The binder covers a largely helical surface of a HigA-family addiction module antidote protein from Nitrospira sp., where nonpolar side chains are bordered by charged residues and short loops. The chain shown may be just one domain of that protein.

Target sequence: MKDLIGQPIHPGEVLGEVYMKSAQPPLSVRDVAESIDVSPRELVNFLEGQRPATMPLAARLAMRFRTTPAYWLGLQALYDTRSHASKLATVRPLTTKQPRR

Starting binder, an 80-residue minibinder: MNAKDLTYQDLIKMFREYLQLATEGDMETIEAEYEELSKMIEESGVDPEEKRFLQRLLYTFFEFNLMLAALFKAAAEEAQ

A model of the two together, with the target as the first chain:
Amino acid sequence: MKDLIGQPIHPGEVLGEVYMKSAQPPLSVRDVAESIDVSPRELVNFLEGQRPATMPLAARLAMRFRTTPAYWLGLQALYDTRSHASKLATVRPLTTKQPRR
Amino acid sequence: MNAKDLTYQDLIKMFREYLQLATEGDMETIEAEYEELSKMIEESGVDPEEKRFLQRLLYTFFEFNLMLAALFKAAAEEAQ
């Protein structure tokens, strides 16, 4: 199976590109971290893809940027799915997933 | 004026609007708008590196929209 588009995008990259850099004026790490009551270090780790969108973080982002928490959690789930698909190349294949009835 | 006048920020704003389609559960519209936005990126005057990133971002949002639309459809079928 062939990758369609390059590397998967972490929800932190979405926050940085879509919400922070595109704002007028652009939002700083300090201002966003203060507004959502997280440390600047935690926010930077998220922006750099080093920490996941957890429920507490997703809820805080949803309030600040007027999305739903599901928005951030869904982006995280999609990222995790793509990242684990890459790792599955080293795992022994399962037989068949079972369908249904 | 036309697609060549679209800026990086214009395209980002269109992507935010595109994310609303998942809540409506219409997969044909999600696919059609993906193709339209992908064409607009390629026809825009933005830098090639920016075009590559925008295509990655758009594809991520497309997958997100499809995933959420499929979830809503499954939930609706169970409610029947």

The binder meets this surface with its first and third helices. Helix 1 runs past the target's E17, V18, Y19 and S22 and reaches Y71. Helix 3 spans the target's I5, I9 and V14 and the stretch from Y71 to R82.

All structures and binding effects described here are computed predictions, not laboratory measurements. Each candidate adds binder mutations to the running best and is compared with it.

## Candidate 1: F62Y

F62Y is predicted to bind about as well as the starting design. Neither phenylalanine nor tyrosine at this helix 3 position makes steady contact with the target, so the added hydroxyl apparently has nothing to engage. The starting design remains the running best.

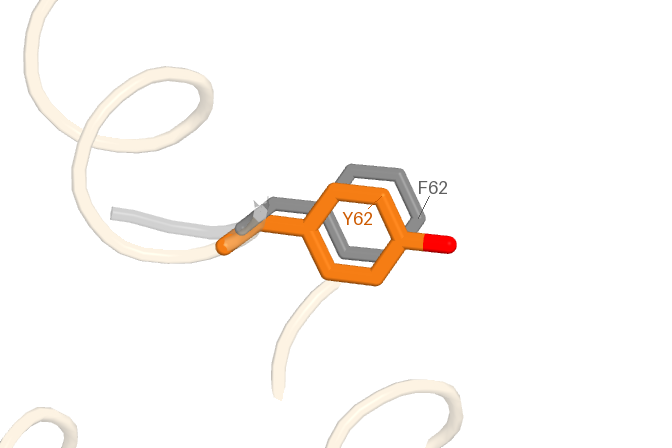
F62Y, with no target residue near enough to draw; close-ups show the old side chain in gray, the new one in orange and target residues in blue. These views use one predicted model apiece and draw its polar contacts as dashes; the discussion ignores those that don't recur across predictions.

## Candidate 2: R16W+Y59L

R16W+Y59L underperforms in silico, and its placement on the target is uncertain. In the running best, binder R16 lies against the target's V18 and Y19, and binder Y59 against the target's I5. Tryptophan may be too bulky for the first site, or leucine a poor substitute for the ring at the second, but neither idea can be checked without a reliable structure.

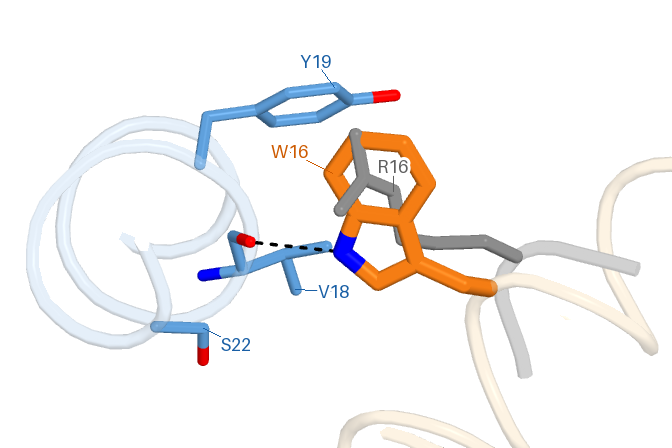
R16W beside the target's V18, Y19 and S22.

## Candidate 3: L19D+T60I

L19D+T60I is expected to be a weaker binder, with no dependable binding geometry. Binder L19 normally rests on the target's Y71, while binder T60 only grazes the target's I9, L75 and L78. Isoleucine seems chemically reasonable among those nonpolar neighbors. A short, charged aspartate beside an aromatic ring is the likelier problem, although the two changes are not separated.

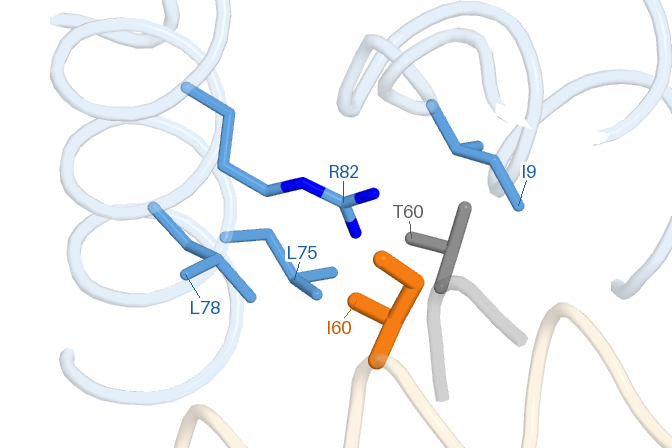
T60I among the target's I9, L75, L78 and R82.

## Candidate 4: I12E+Y59L

The prediction for I12E+Y59L is worse binding, again without a trustworthy pose. Binder I12 covers the target's V18, and a carboxylate there would probably give up water without finding a polar partner. Y59L also alters the side chain facing the target's I5. It has now appeared in two underperforming pairs, which raises suspicion without isolating its effect.

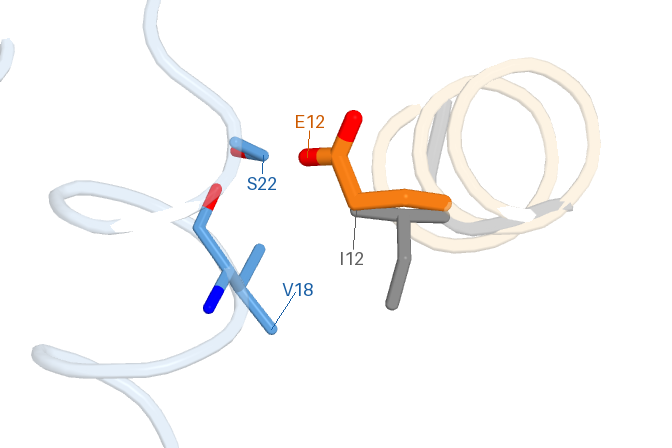
I12E near the target's V18 and S22, with the variant superimposed on the earlier design's pose.

## Candidate 5: L57F+E63N

L57F+E63N underperforms the running best in silico, and how it would sit on the target is unresolved. Binder L57 fits against the target's I9 and V18, where a rigid ring might crowd the interface. Binder E63 touches the target's L78 and forms a salt bridge with its R82, a charge pairing that neutral asparagine cannot supply. Either mutation could be responsible.

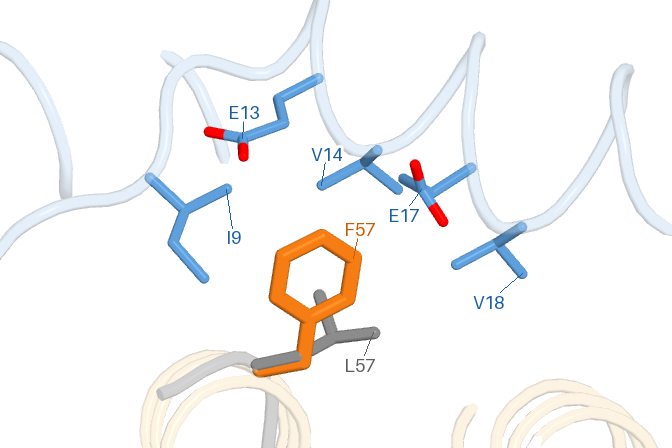
L57F with the target's I9, E13, V14, E17 and V18.

## Candidate 6: R16L+R56K

With R16L+R56K, predicted binding is essentially unchanged. Leucine keeps the contacts with the target's V18 and Y19, suggesting that the hydrocarbon part of binder R16 is what serves there. Binder K56 preserves the hydrogen bond to the backbone of target Q7 and the contact with I9, and it trades I5 for contact with Q7 and P8. The pair is tolerated but not carried forward.

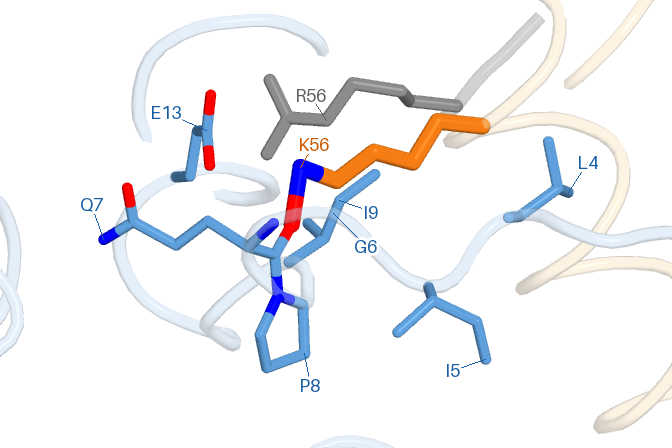
R56K alongside the target's L4 through I9 and E13.

## Candidate 7: F53Y

F53Y is expected to be a much stronger binder. The ring at this helix 3 position already lies against the target's E13 and E17. Tyrosine keeps that fit and adds a hydrogen bond to E13, an apparently good use of a hydroxyl beside a carboxylate.

Helix 1 also gains contacts: binder Y8 settles against the target's E17, and binder R16 hydrogen-bonds to the target's S22 and V18 backbone. As the only mutation, F53Y earns the credit, and this candidate becomes the running best.

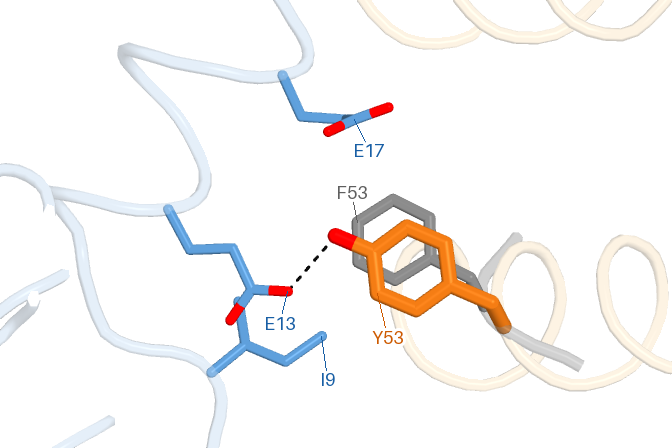
F53Y next to the target's I9, E13 and E17.

## Candidate 8: Y8R+R16K

Y8R+R16K is predicted to bind worse. Binder R8 forms a salt bridge with the target's E17, replacing the tyrosine's hydrogen bond and close packing. Binder K16 still touches the target's V18 and Y19 but lacks arginine's hydrogen bonds to the V18 backbone and S22. The new charge pair, even with added contact between binder L57 and target V18, seems not to repay these losses.

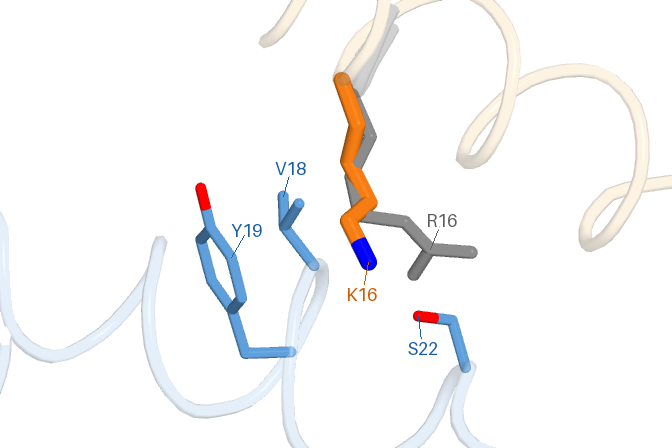
R16K facing the target's V18, Y19 and S22.

## Candidate 9: K13S+L19E

In silico, K13S+L19E underperforms. Binder K13 only brushes the target's S22 and Q24, and the shorter serine makes no steady contact. Binder E19 stays against the target's Y71 and adds a hydrogen bond to it. However, the binder shifts, and although its M67 gains the target's L78, its R16 loses the hydrogen bonds to V18 and S22. A local gain can thus accompany a poorer overall fit.

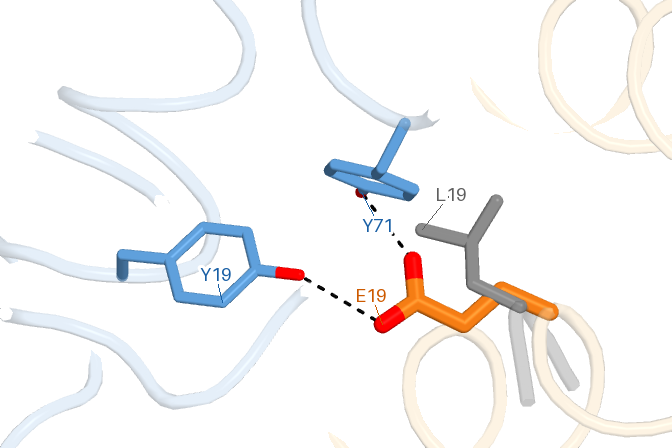
L19E near the target's Y19 and Y71.

## Candidate 10: K13R+T60F

K13R+T60F outperforms the running best in silico. Binder R13 reaches a target loop, hydrogen-bonding to the S22 backbone and lying along Q24. At binder position 60, threonine touched only the target's I9, whereas phenylalanine spans P8, I9, L78 and Y79, plausibly filling a nonpolar hollow.

Elsewhere, binder M67 gains contact with the target's L78 while binder E63 loses it, and binder R16 gives up its hydrogen bonds to V18 and S22. Both mutations are carried forward, with their separate contributions unknown.

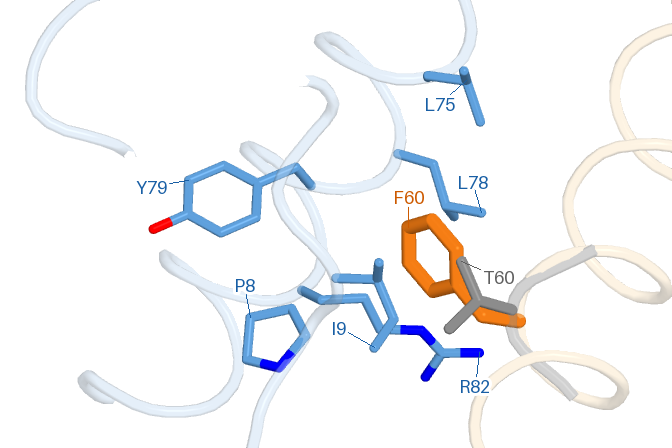
T60F amid the target's P8, I9, L75, L78, Y79 and R82.

## Candidate 11: R13L+F60T

Weaker binding is expected for R13L+F60T. Leucine cannot donate the side-chain hydrogen bond that binder R13 made to the target's S22 backbone, and it only skims that residue. Binder T60 retreats to the target's I9 alone, and binder M67 loses L78. Binder Q9 picks up a hydrogen bond to the S22 backbone, apparently too little to compensate.

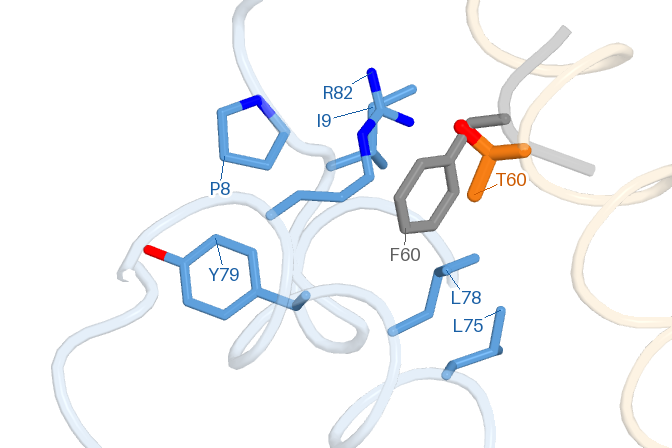
F60T with the target's P8, I9, L75, L78, Y79 and R82.

## Candidate 12: Q9V+Y53R

Q9V+Y53R is predicted to bind far worse. Binder V9 touches the target's S22, as glutamine did. Binder R53, however, makes no steady contact, although its charge looks suited to the target's E13 and E17. The binder moves, and its Y8 and I12 lose their packing against E17. Y53R is the likelier cause, which suggests that this site values a well-seated ring over a flexible positive charge.

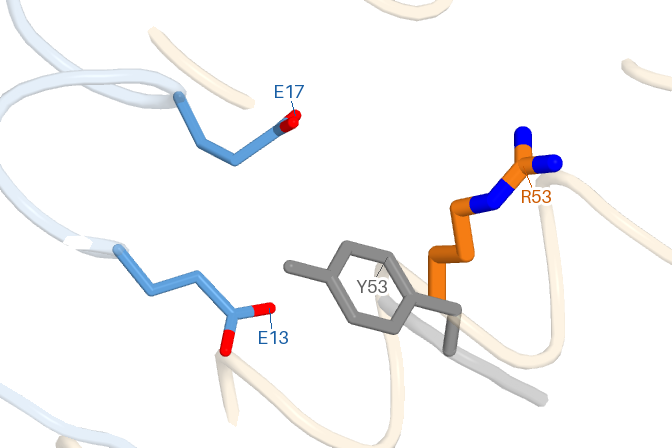
Y53R by the target's E13 and E17.

## Candidate 13: L57V+M67Y

L57V+M67Y is expected to be a weaker binder than the running best. The shorter valine at binder position 57 scarcely reaches the target's I9. Binder Y67 keeps methionine's contact with the target's G74 but exchanges L78 for A77. Binder Y8 and I12 also stop packing against the target's E17. Both replacements remain largely nonpolar, so shape and reach may be the issue.

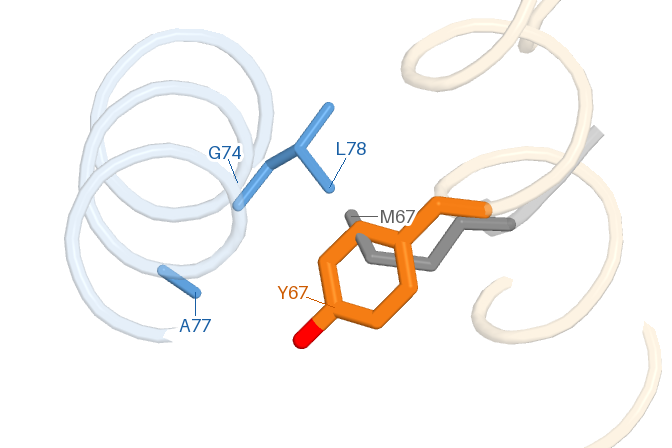
M67Y against the target's G74, A77 and L78.

## Candidate 14: R13F+I30V

R13F+I30V also underperforms in silico. Binder F13 makes no steady contact, forfeiting arginine's hold on the target's S22 backbone and Q24, and binder M67 loses the target's L78. Position 30, in binder helix 2, has no steady target contact before or after. The loss of arginine is the more direct explanation, though I30V could affect the binder's own fold.

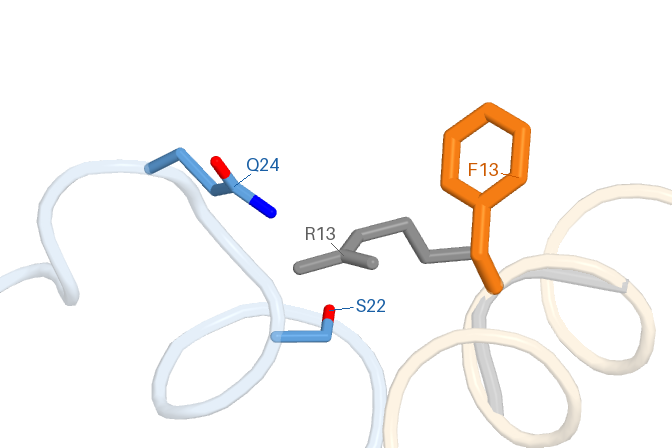
R13F near the target's S22 and Q24.

## Candidate 15: Q9R+T23E

Q9R+T23E is predicted to bind better. Binder Q9 merely touched the target's S22. The longer, charged arginine forms a salt bridge with the target's E17, hydrogen-bonds to the E17 backbone and to S22, and lies against K21 and S22. Farther along helix 1, E23 hydrogen-bonds to the target's T68, where threonine had no steady partner.

Binder R13, R56 and Y59 also gain contacts with the target's S22, P8 backbone and I5, respectively. Both mutations plausibly help by matching polar groups at the rim, and both enter the running best.

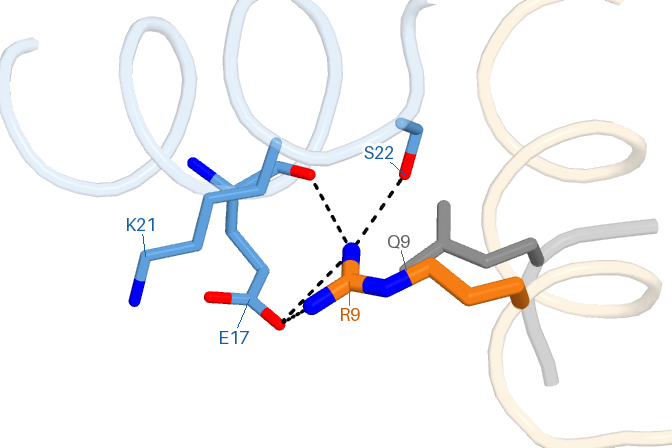
Q9R with the target's E17, K21 and S22.

## Candidate 16: F60W+F61S

F60W+F61S underperforms by a wide margin in silico. Binder W60 keeps the target's P8, I9 and L78 but exchanges Y79 for R82. Binder F61 covered the target's V14 and V18, and serine holds on to neither. Binder F15 now meets V18, while binder R9 loses its polar links to the target's E17 and S22. Uncovering the valines is probably costly, but tryptophan's bulk may contribute.

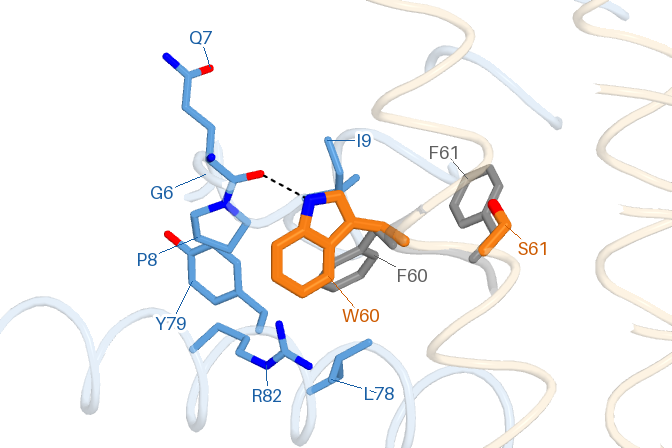
F60W and F61S with the target's G6 through I9, L78, Y79 and R82.

## Candidate 17: Y59N+F64Y

Much weaker binding is predicted for Y59N+F64Y. The small, polar N59 loses the contact that binder Y59 made with the target's I5. Binder Y64 retains the target's G74 and L75 but loses Y71, and binder R9 lets go of the target's E17 and K21. New polar links from binder R9, R16 and R56 to the target's Q24, V18 backbone and E13, respectively, do not appear to make up for this.

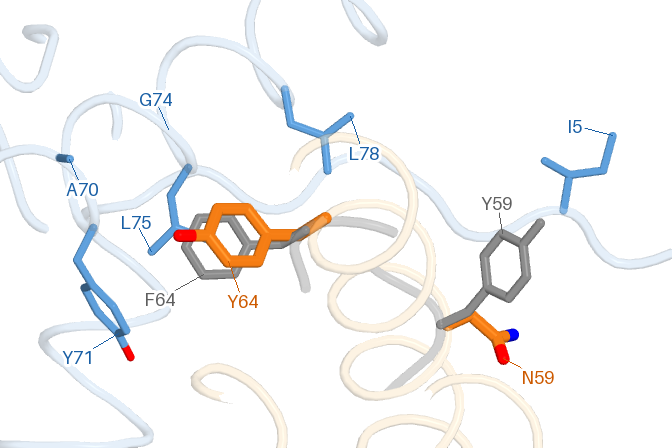
Y59N and F64Y with the target's I5, A70, Y71, G74, L75 and L78.

## Candidate 18: F64Y

F64Y alone is predicted to bind worse. The ring again keeps the target's G74 and L75 but loses Y71, and binder R9 leaves the target's E17 and K21 for Q24. Unlike the hydroxyl at binder position 53, this one finds no hydrogen-bond partner on the target and may disturb a snug fit. The larger drop in candidate 17 suggests that Y59N carries a cost of its own.

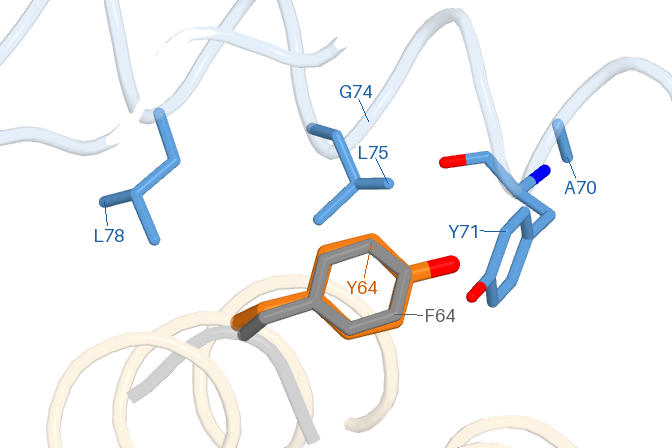
F64Y beside the target's A70, Y71, G74, L75 and L78.

## The final design

The overall best is candidate 15, which carries Q9R+K13R+T23E+F53Y+T60F relative to the start. It is expected to be a far stronger binder than the starting design, and its interface is modelled with confidence.

Final sequence: MNAKDLTYRDLIRMFREYLQLAEEGDMETIEAEYEELSKMIEESGVDPEEKRYLQRLLYFFFEFNLMLAALFKAAAEEAQ

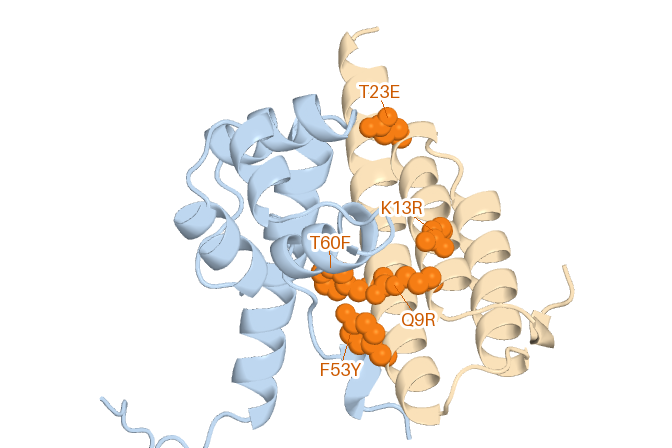
The whole final complex, with the target in pale blue, the binder in pale orange and side chains that differ from the start as orange spheres.

## What this target wants

The predictions favor a nonpolar center supplied mainly by binder helix 3: F60 against the target's P8, I9, L78 and Y79, F61 over V14 and V18, and F64 against Y71, G74 and L75. Binder I12, L19, L57, Y59 and M67 extend this coverage.

At the rim, they favor polar groups that reach specific partners. The clearest case is binder Y53, with its ring against the target's E13 and E17 and its hydroxyl bonded to E13. Binder Y8 and R9 engage the target's E17, R13 the S22 backbone, E23 T68, R56 the Q7 and P8 backbone, and E63 R82. Binder position 62 accepts tyrosine, and positions 16 and 56 jointly accept leucine and lysine.

The predictions argue against tyrosine at binder position 64. Less firmly, because these mutations came in pairs, they disfavor acids at 12 and 19, nonpolar residues at 13, smaller side chains at 57, 59 and 61, and replacing the ring at 53 with arginine.